User: The target is a UspA domain-containing protein from Pedobacter.

Target sequence: MNTKKKASTKMILMLTEFSNRDKNATDAALKLAAKLGLNLMLLHAYPITVNAQSNARIENTKYLSEIDRHFDCEKERLLELLKTNYGGVSQPIIKSYSGEGSLSENVCGILEKEDIVMIVMGGRPARDNDYLFCTEIDEILYKTPRPVLIIPEKMGLEI

Starting minibinder: MAKLPIGLILYKAPENGKIDYSKLIIKELELSEEEIKEYIESAKKLLDILEKYKDDEDIKELKAVLEVAIEKMSNMSFEEYKKYLKEYIKEI

Predicted structure:
Amino acid sequence: MNTKKKASTKMILMLTEFSNRDKNATDAALKLAAKLGLNLMLLHAYPITVNAQSNARIENTKYLSEIDRHFDCEKERLLELLKTNYGGVSQPIIKSYSGEGSLSENVCGILEKEDIVMIVMGGRPARDNDYLFCTEIDEILYKTPRPVLIIPEKMGLEI
Amino acid sequence: MAKLPIGLILYKAPENGKIDYSKLIIKELELSEEEIKEYIESAKKLLDILEKYKDDEDIKELKAVLEVAIEKMSNMSFEEYKKYLKEYIKEI
């Protein structure tokens, strides 16, 4: 099968908070997409109440513009990684999506629209102990019937 | 319902951008029979993609871990899985 001659519709979905904690996971998602001849979608969910105490209606266009800038910066960084690490290999198309609401609701919506074969995400701050999981990660694992690869910035040891 | 391992979690942070897929653990979740079938189908689609690139050492390792996870979905109780994880982590 020759996937290099035809545009693939299959994607890896990377869930990002634009945090340094996500960098290892994002780089891994790109590497896997390039190696497997897949595309990459970056997804950012923002809460409805992100500006609930301020003039949220007036600030929304500025906030969304900043999300777009974060995606542009991340896409540029990832394209540079492709050049330095994968000269001559398949080049994933890098798409971005942002949506209002919970992370799991946005992911489920994307799964209905796109052919996602794997989800990748970074670690999240632990609430009780600095270990592997938080409630948001568990929610993704319960609600999204796809393999999920979680790549923390730091090792969590207790199970 | 059954508790099945479906999450792949790298429990050790990468060094120098290199991911060691042998350091993955599997998180067990309680799922309905329909959810189990959907995860197995999704995992098989991913395995088919990984098979095309089985000569790549990173892909070979990811494939092996995913195959073990699928096999364990039907064969291991929650207590056995916790014991397995604790012993696996001690080796590292």

Advisor: All structures and binding effects here are computed predictions that experiments would have to confirm.

User: The first round gives the binder lysine in place of Ala43, glutamate in place of Leu50 and isoleucine in place of Leu85. Ala43 grazes target Pro147, Leu50 rests on target Leu36, and Leu85 has no stable contact. Improvement or liability?

Advisor: A large predicted liability, with no reliable pose. Charges beside nonpolar target residues may be responsible. The starting design remains the reference.

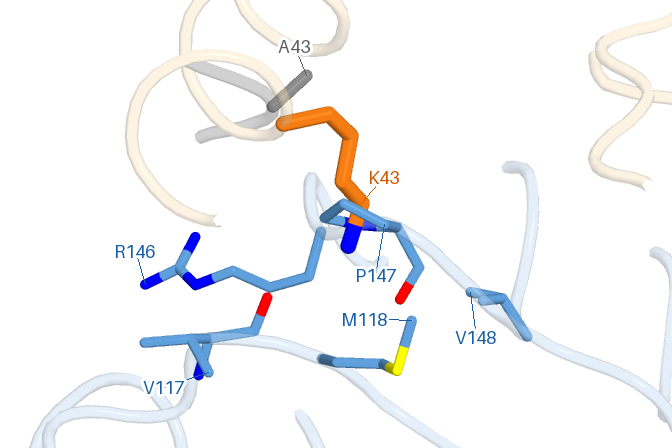
Lysine in place of Ala43, overlaid on the earlier pose near target Met118 and Pro147, with old side chains gray, new ones orange and target residues blue. Throughout, dashed lines are the polar contacts of just the one model drawn; the text counts only contacts that most of the models share.

User: Next come tyrosine in place of Ile19, which touches target Ala28, and glycine in place of Lys27, which meets target Phe133 and Leu141 and salt-bridges Asp138. Is association less stable?

Advisor: Yes, far less in the prediction, and no dependable pose emerges. Glycine removes the salt bridge and may loosen the first helix, though tyrosine could contribute.

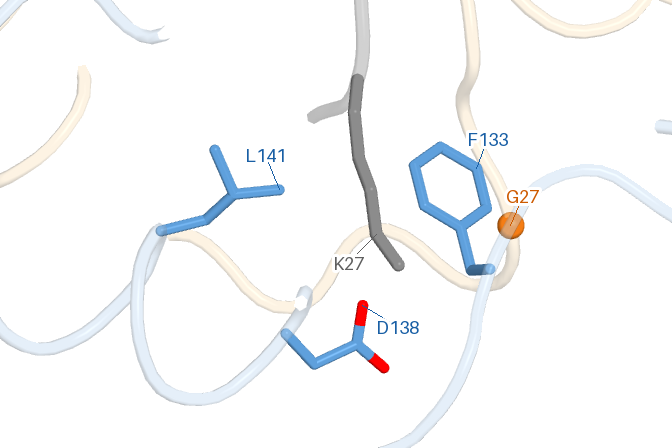
Glycine in place of Lys27, overlaid on the earlier pose near target Phe133, Asp138 and Leu141.

User: Take isoleucine in place of Leu10 and lysine in place of Tyr39. Leu10 touches target Ile151 and backbone-pairs with Ile150; Tyr39 lies against target Pro145 and Arg146. Is binding reduced?

Advisor: No, predicted binding rises greatly, making this the reference. The pose shifts, Ile10 only brushes target Ile150, and Lys39 hydrogen-bonds to the backbone of target Leu141 and Thr144 while touching Pro145. Lysine plausibly suits the carbonyls exposed where that helix ends, but neither mutation is tested alone.

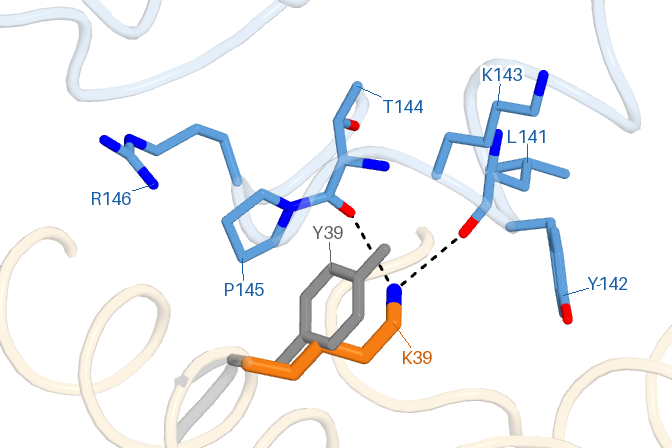
Lysine in place of Tyr39, beside target Leu141, Thr144 and Pro145.

User: What about asparagine in place of Lys23, which has no lasting contact, and lysine in place of Glu30, which grazes target Tyr142? Help or harm?

Advisor: Neither; the prediction is neutral. Asn23 and Lys30 merely skim target Asp138 and Tyr142, respectively, suggesting peripheral positions. Binder Lys27 gains a salt bridge to target Glu139, but the reference stays.

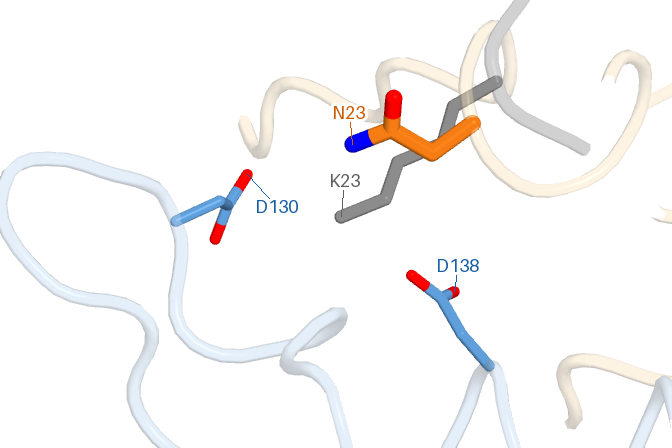
Asparagine in place of Lys23, near target Asp130 and Asp138.

User: Now glutamate in place of Ile19, methionine in place of Lys23 and aspartate in place of Ile59. Ile19 brushes target Phe133, Lys23 is free, and Ile59 contacts target Leu36. Does the complex lose stability?

Advisor: Yes, the modelled loss is large, leaving no trustworthy pose. Acids probably suit those hydrophobic neighbors poorly.

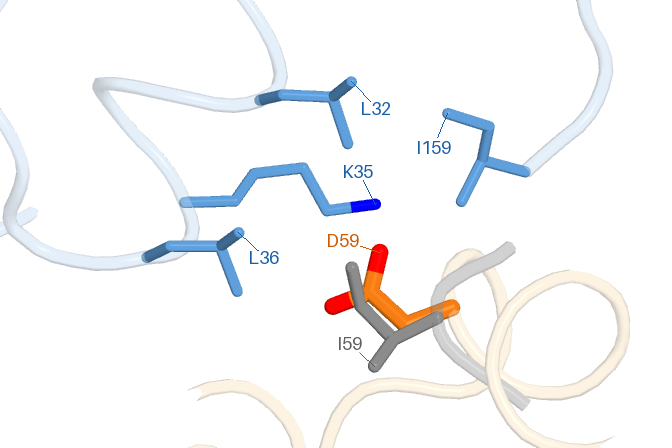
Aspartate in place of Ile59, near target Leu32, Lys35 and Leu36.

User: Does binding drop with tryptophan in place of Lys27 and isoleucine in place of Leu31? Both old residues lean on target Tyr142, and Lys27 also on Asp138.

Advisor: Yes, predicted binding falls sharply. In a shifted pose, Trp27 holds no contact and Ile31 hardly reaches Tyr142. Lysine's flexible, positive side chain may fit beside the aspartate better than a bulky ring.

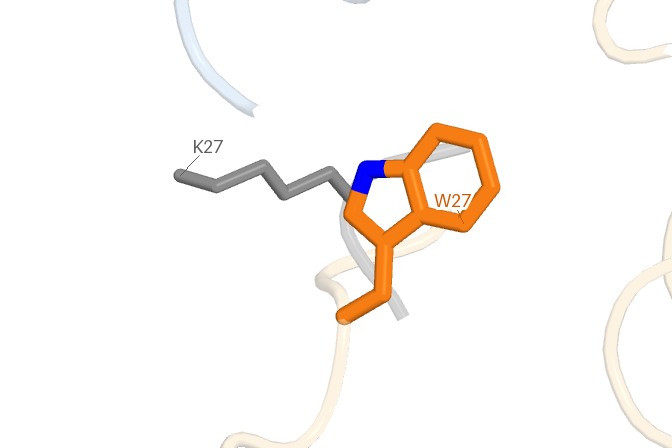
Tryptophan in place of Lys27, with the old binder overlaid on the new pose and no target residue close enough to draw.

User: Consider glycine in place of Leu46, which sits on target Met118 and Pro147, and methionine in place of Leu50, on target Leu36. Gain or liability?

Advisor: A major computed liability, without a credible pose. Glycine likely empties a hydrophobic contact and weakens the second helix; methionine's share is unknown.

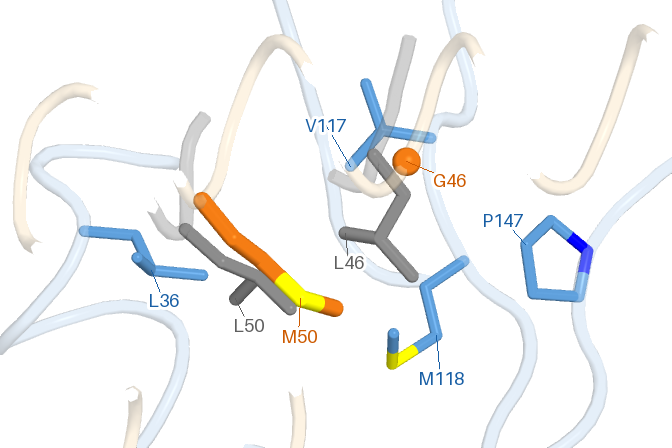
Glycine in place of Leu46 and methionine in place of Leu50, near target Leu36, Met118 and Pro147.

User: This round has alanine in place of Gly7, backbone-bonded to target Val148, and serine in place of Lys27, against target Asp138 and Tyr142. Is association destabilized?

Advisor: Yes, it is predicted to be less stable. The binder shifts, Ala7 meets target Leu141 instead, and Ser27 scarcely touches Asp138. Every replacement for Lys27 loses its length and charge, which may matter, though each comes with another mutation.

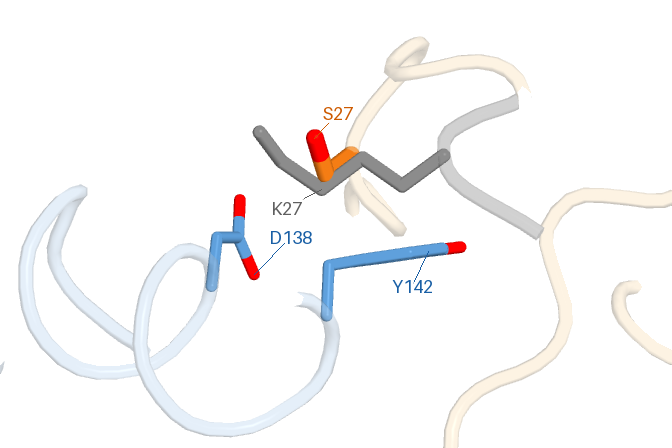
Serine in place of Lys27, near target Asp138 and Tyr142.

User: How about glutamate in place of Tyr53, which touches target Leu36, and tryptophan in place of Asp56, salt-bridged to target Lys35? Does binding decline?

Advisor: No, predicted binding holds, and the reference is unchanged. Glu53 keeps the Leu36 contact, while Trp56 spreads over target Lys31, Leu32, Lys35 and Leu36 in a shifted pose. That packing may offset the lost salt bridge.

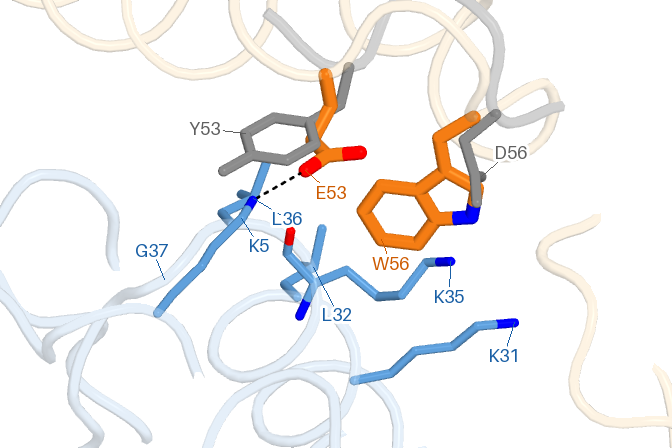
Tryptophan in place of Asp56 and glutamate in place of Tyr53, near target Lys31, Leu32, Lys35 and Leu36.

User: Next are proline in place of Lys12, histidine in place of Tyr53 and aspartate in place of Glu61. Lys12 contacts target Met155, Tyr53 target Leu36, and Glu61 nothing consistently. Better or worse?

Advisor: Predicted binding improves, and this becomes the reference. His53 retains Leu36 and adds a hydrogen bond to the backbone of target Lys35. Pro12 skims target Pro152 and Gly156, Asp61 stays free, and binder Ile19 settles on target Phe133. The new bond or a stiffer loop could help, but their effects are inseparable.

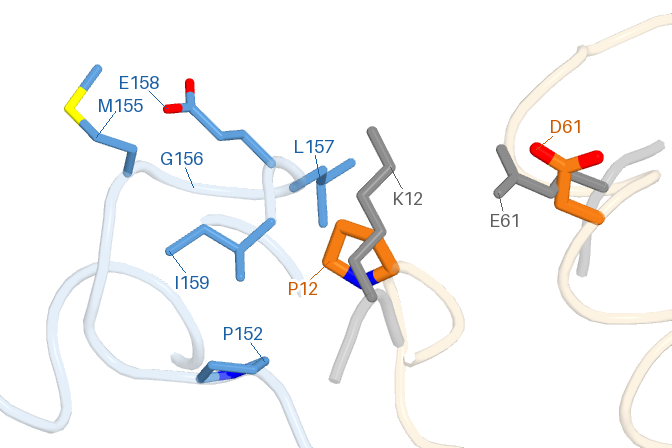
Proline in place of Lys12 and aspartate in place of Glu61, with target Pro152, Met155 and Gly156.

User: Take phenylalanine in place of Leu8, glycine in place of Ile9 and leucine in place of Ile89. Leu8 contacts target Leu141 and Ile150; Ile9 touches target Leu149 and backbone-pairs with Val148 and Ile150; Ile89 is unengaged. Is the complex less stable?

Advisor: Yes, according to the prediction. The strand pairing slips: binder Phe8 and Ile10 now bond to target Val148, which Gly9 only grazes, and Leu89 stays unengaged. Glycine's poor strand propensity may contribute.

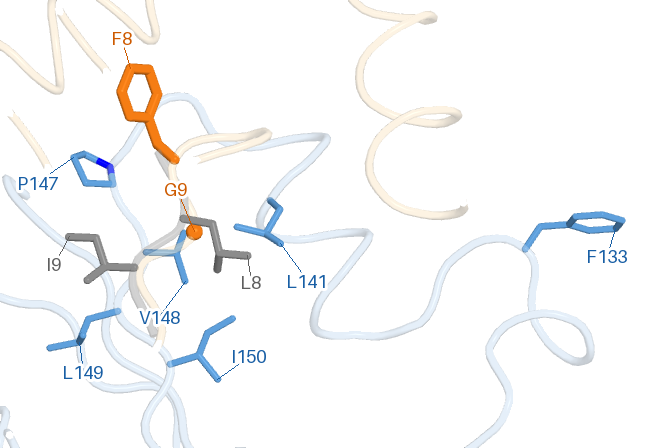
Phenylalanine in place of Leu8 and glycine in place of Ile9, near target Leu141, Val148, Leu149 and Ile150.

User: Does threonine in place of Leu24, with methionine in place of Glu28, reduce binding? Leu24 nestles against target Phe133, Asp138 and Leu141; Glu28 has no firm contact.

Advisor: Yes, modelled binding drops. Thr24 hydrogen-bonds to Asp138 but loses both hydrophobic partners, and Met28 just brushes Leu141. The polar bond apparently fails to compensate.

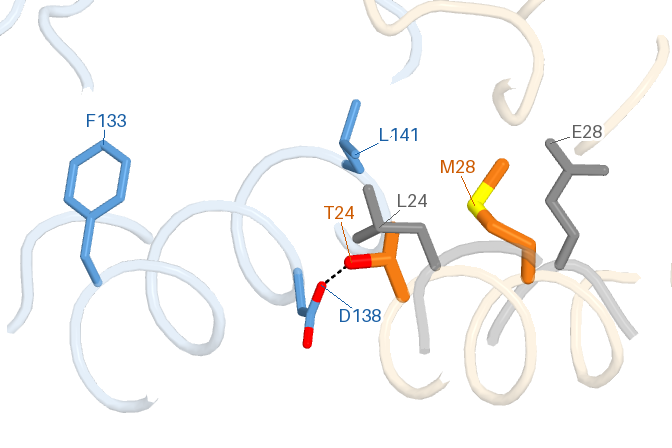
Threonine in place of Leu24 and methionine in place of Glu28, near target Phe133, Asp138 and Leu141.

User: And valine in place of Leu4, with methionine in place of Glu28? Neither old residue steadily touches the target. Benefit or liability?

Advisor: A predicted liability. Neither new residue engages the target, so contacts don't explain it. Met28 may therefore share responsibility for the previous round.

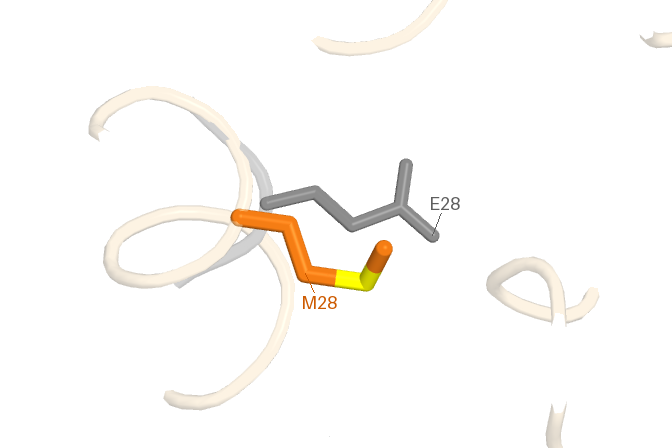
Methionine in place of Glu28, with no target residue near enough to show.

User: Now phenylalanine in place of Leu8, on target Leu141 and Ile150, joins threonine in place of Leu24, on target Phe133, Asp138 and Leu141. Does association weaken?

Advisor: Yes, computed stability falls. The pose moves, Phe8 skims target Val148 and Ile150, and Thr24 disengages. Both leucines probably fit this hydrophobic patch better.

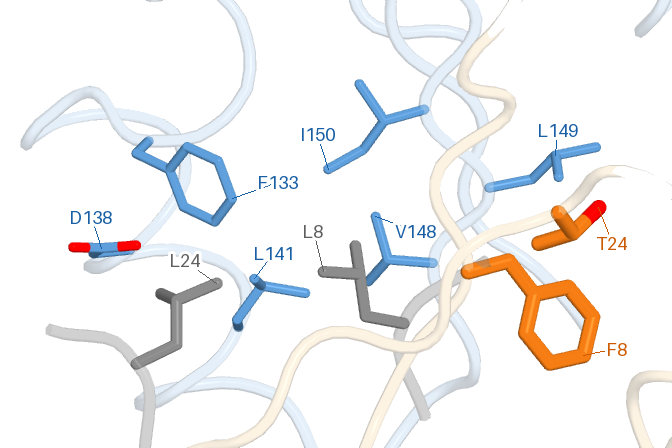
Phenylalanine in place of Leu8 and threonine in place of Leu24, near target Phe133, Leu141 and Ile150.

User: Consider glycine in place of Ile9, threonine in place of Leu24 and lysine in place of Glu30. Ile9 pairs with the target strand, Leu24 covers the target's Phe133 patch, and Glu30 is now free. Is binding reduced?

Advisor: Yes, in the model. As the pose shifts, Gly9 loses its backbone bonds, Thr24 detaches, and binder Tyr11 unpairs from target Ile150. Lys30 gains a backbone hydrogen bond with target Tyr142, seemingly too little in exchange.

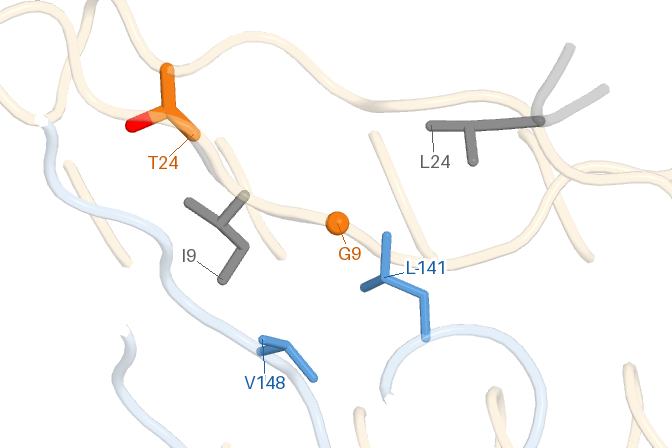
Glycine in place of Ile9 and threonine in place of Leu24, with the old binder overlaid on the new pose near target Leu141 and Val148.

User: What of aspartate in place of Glu38, glycine in place of Lys39 and histidine in place of Leu46? The first two touch target Pro145, Lys39 also bonds to the target backbone, and Leu46 covers target Met118 and Pro147. Help or harm?

Advisor: Severe predicted harm, with no convincing pose. Losing lysine's hydrogen bonds and making position 46 more polar could each unseat the second helix.

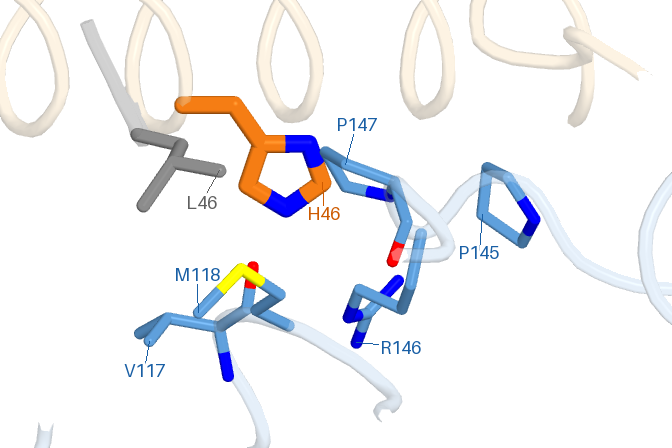
Histidine in place of Leu46, overlaid on the earlier pose near target Met118 and Pro147.

User: Take leucine in place of Ala2, which makes no stable contact, and phenylalanine in place of Leu8, on target Leu141 and Ile150. Is association less stable?

Advisor: Yes, the prediction is weaker. Leu2 stays free, while Phe8 touches target Pro147 and backbone-bonds to Val148. Binder Ile9 and Tyr11 lose their bonds to target Ile150. Every Phe8 variant fares worse, suggesting the ring disturbs strand pairing.

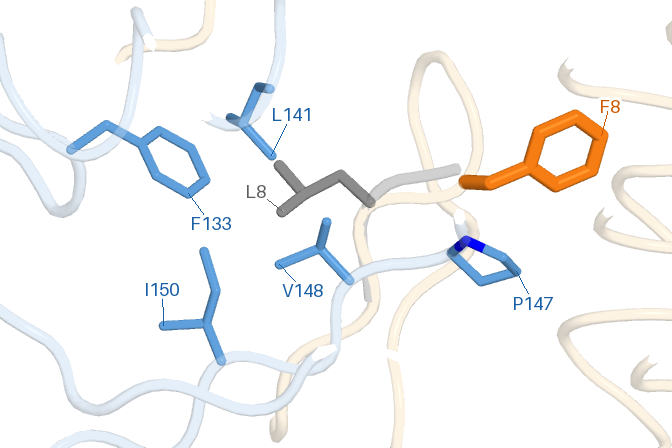
Phenylalanine in place of Leu8, near target Pro147, Val148 and Ile150.

User: Which design comes out best, and what does this target want?

Advisor: The tenth round's design, predicted to bind far better than the start, with a confidently modelled interface. It carries Ile10, Pro12, Lys39, His53 and Asp61.

Its sequence: MAKLPIGLIIYPAPENGKIDYSKLIIKELELSEEEIKEKIESAKKLLDILEKHKDDEDIKDLKAVLEVAIEKMSNMSFEEYKKYLKEYIKEI

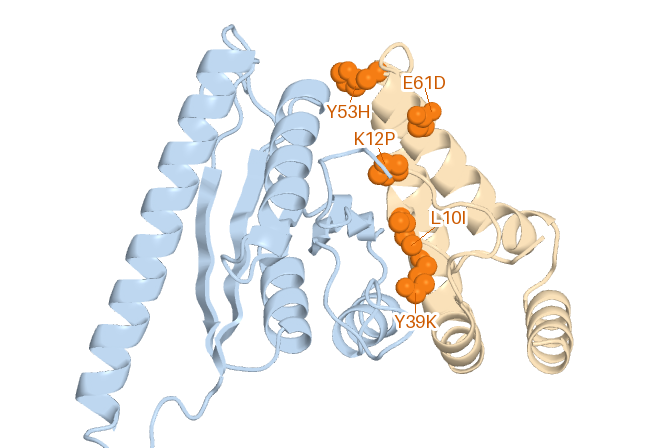
The final complex, with the target pale blue, the binder pale orange and side chains differing from the start as orange spheres.

The predictions favor a binder strand whose Gly7, Ile9 and Tyr11 pair with the backbone of target Val148 and Ile150. They favor aliphatic side chains at binder positions 8, 10, 19 and 24, covering target Phe133, Leu141 and Ile150, and at 46, 49, 50, 59 and 62, covering target Leu32, Leu36, Val117, Met118 and Pro147.

Around these patches, they favor binder Lys27 beside target Asp138, and hydrogen-bond donors at binder positions 39 and 53 for the target backbone. Binder Asp56 and Asp58 complement target Lys35, although position 56 appears to tolerate tryptophan.

Though drawn from combined mutations, the predictions argue against glycine at side-chain anchors, large rings at binder positions 8 and 27, and polar or charged replacements for the aliphatic residues on those patches.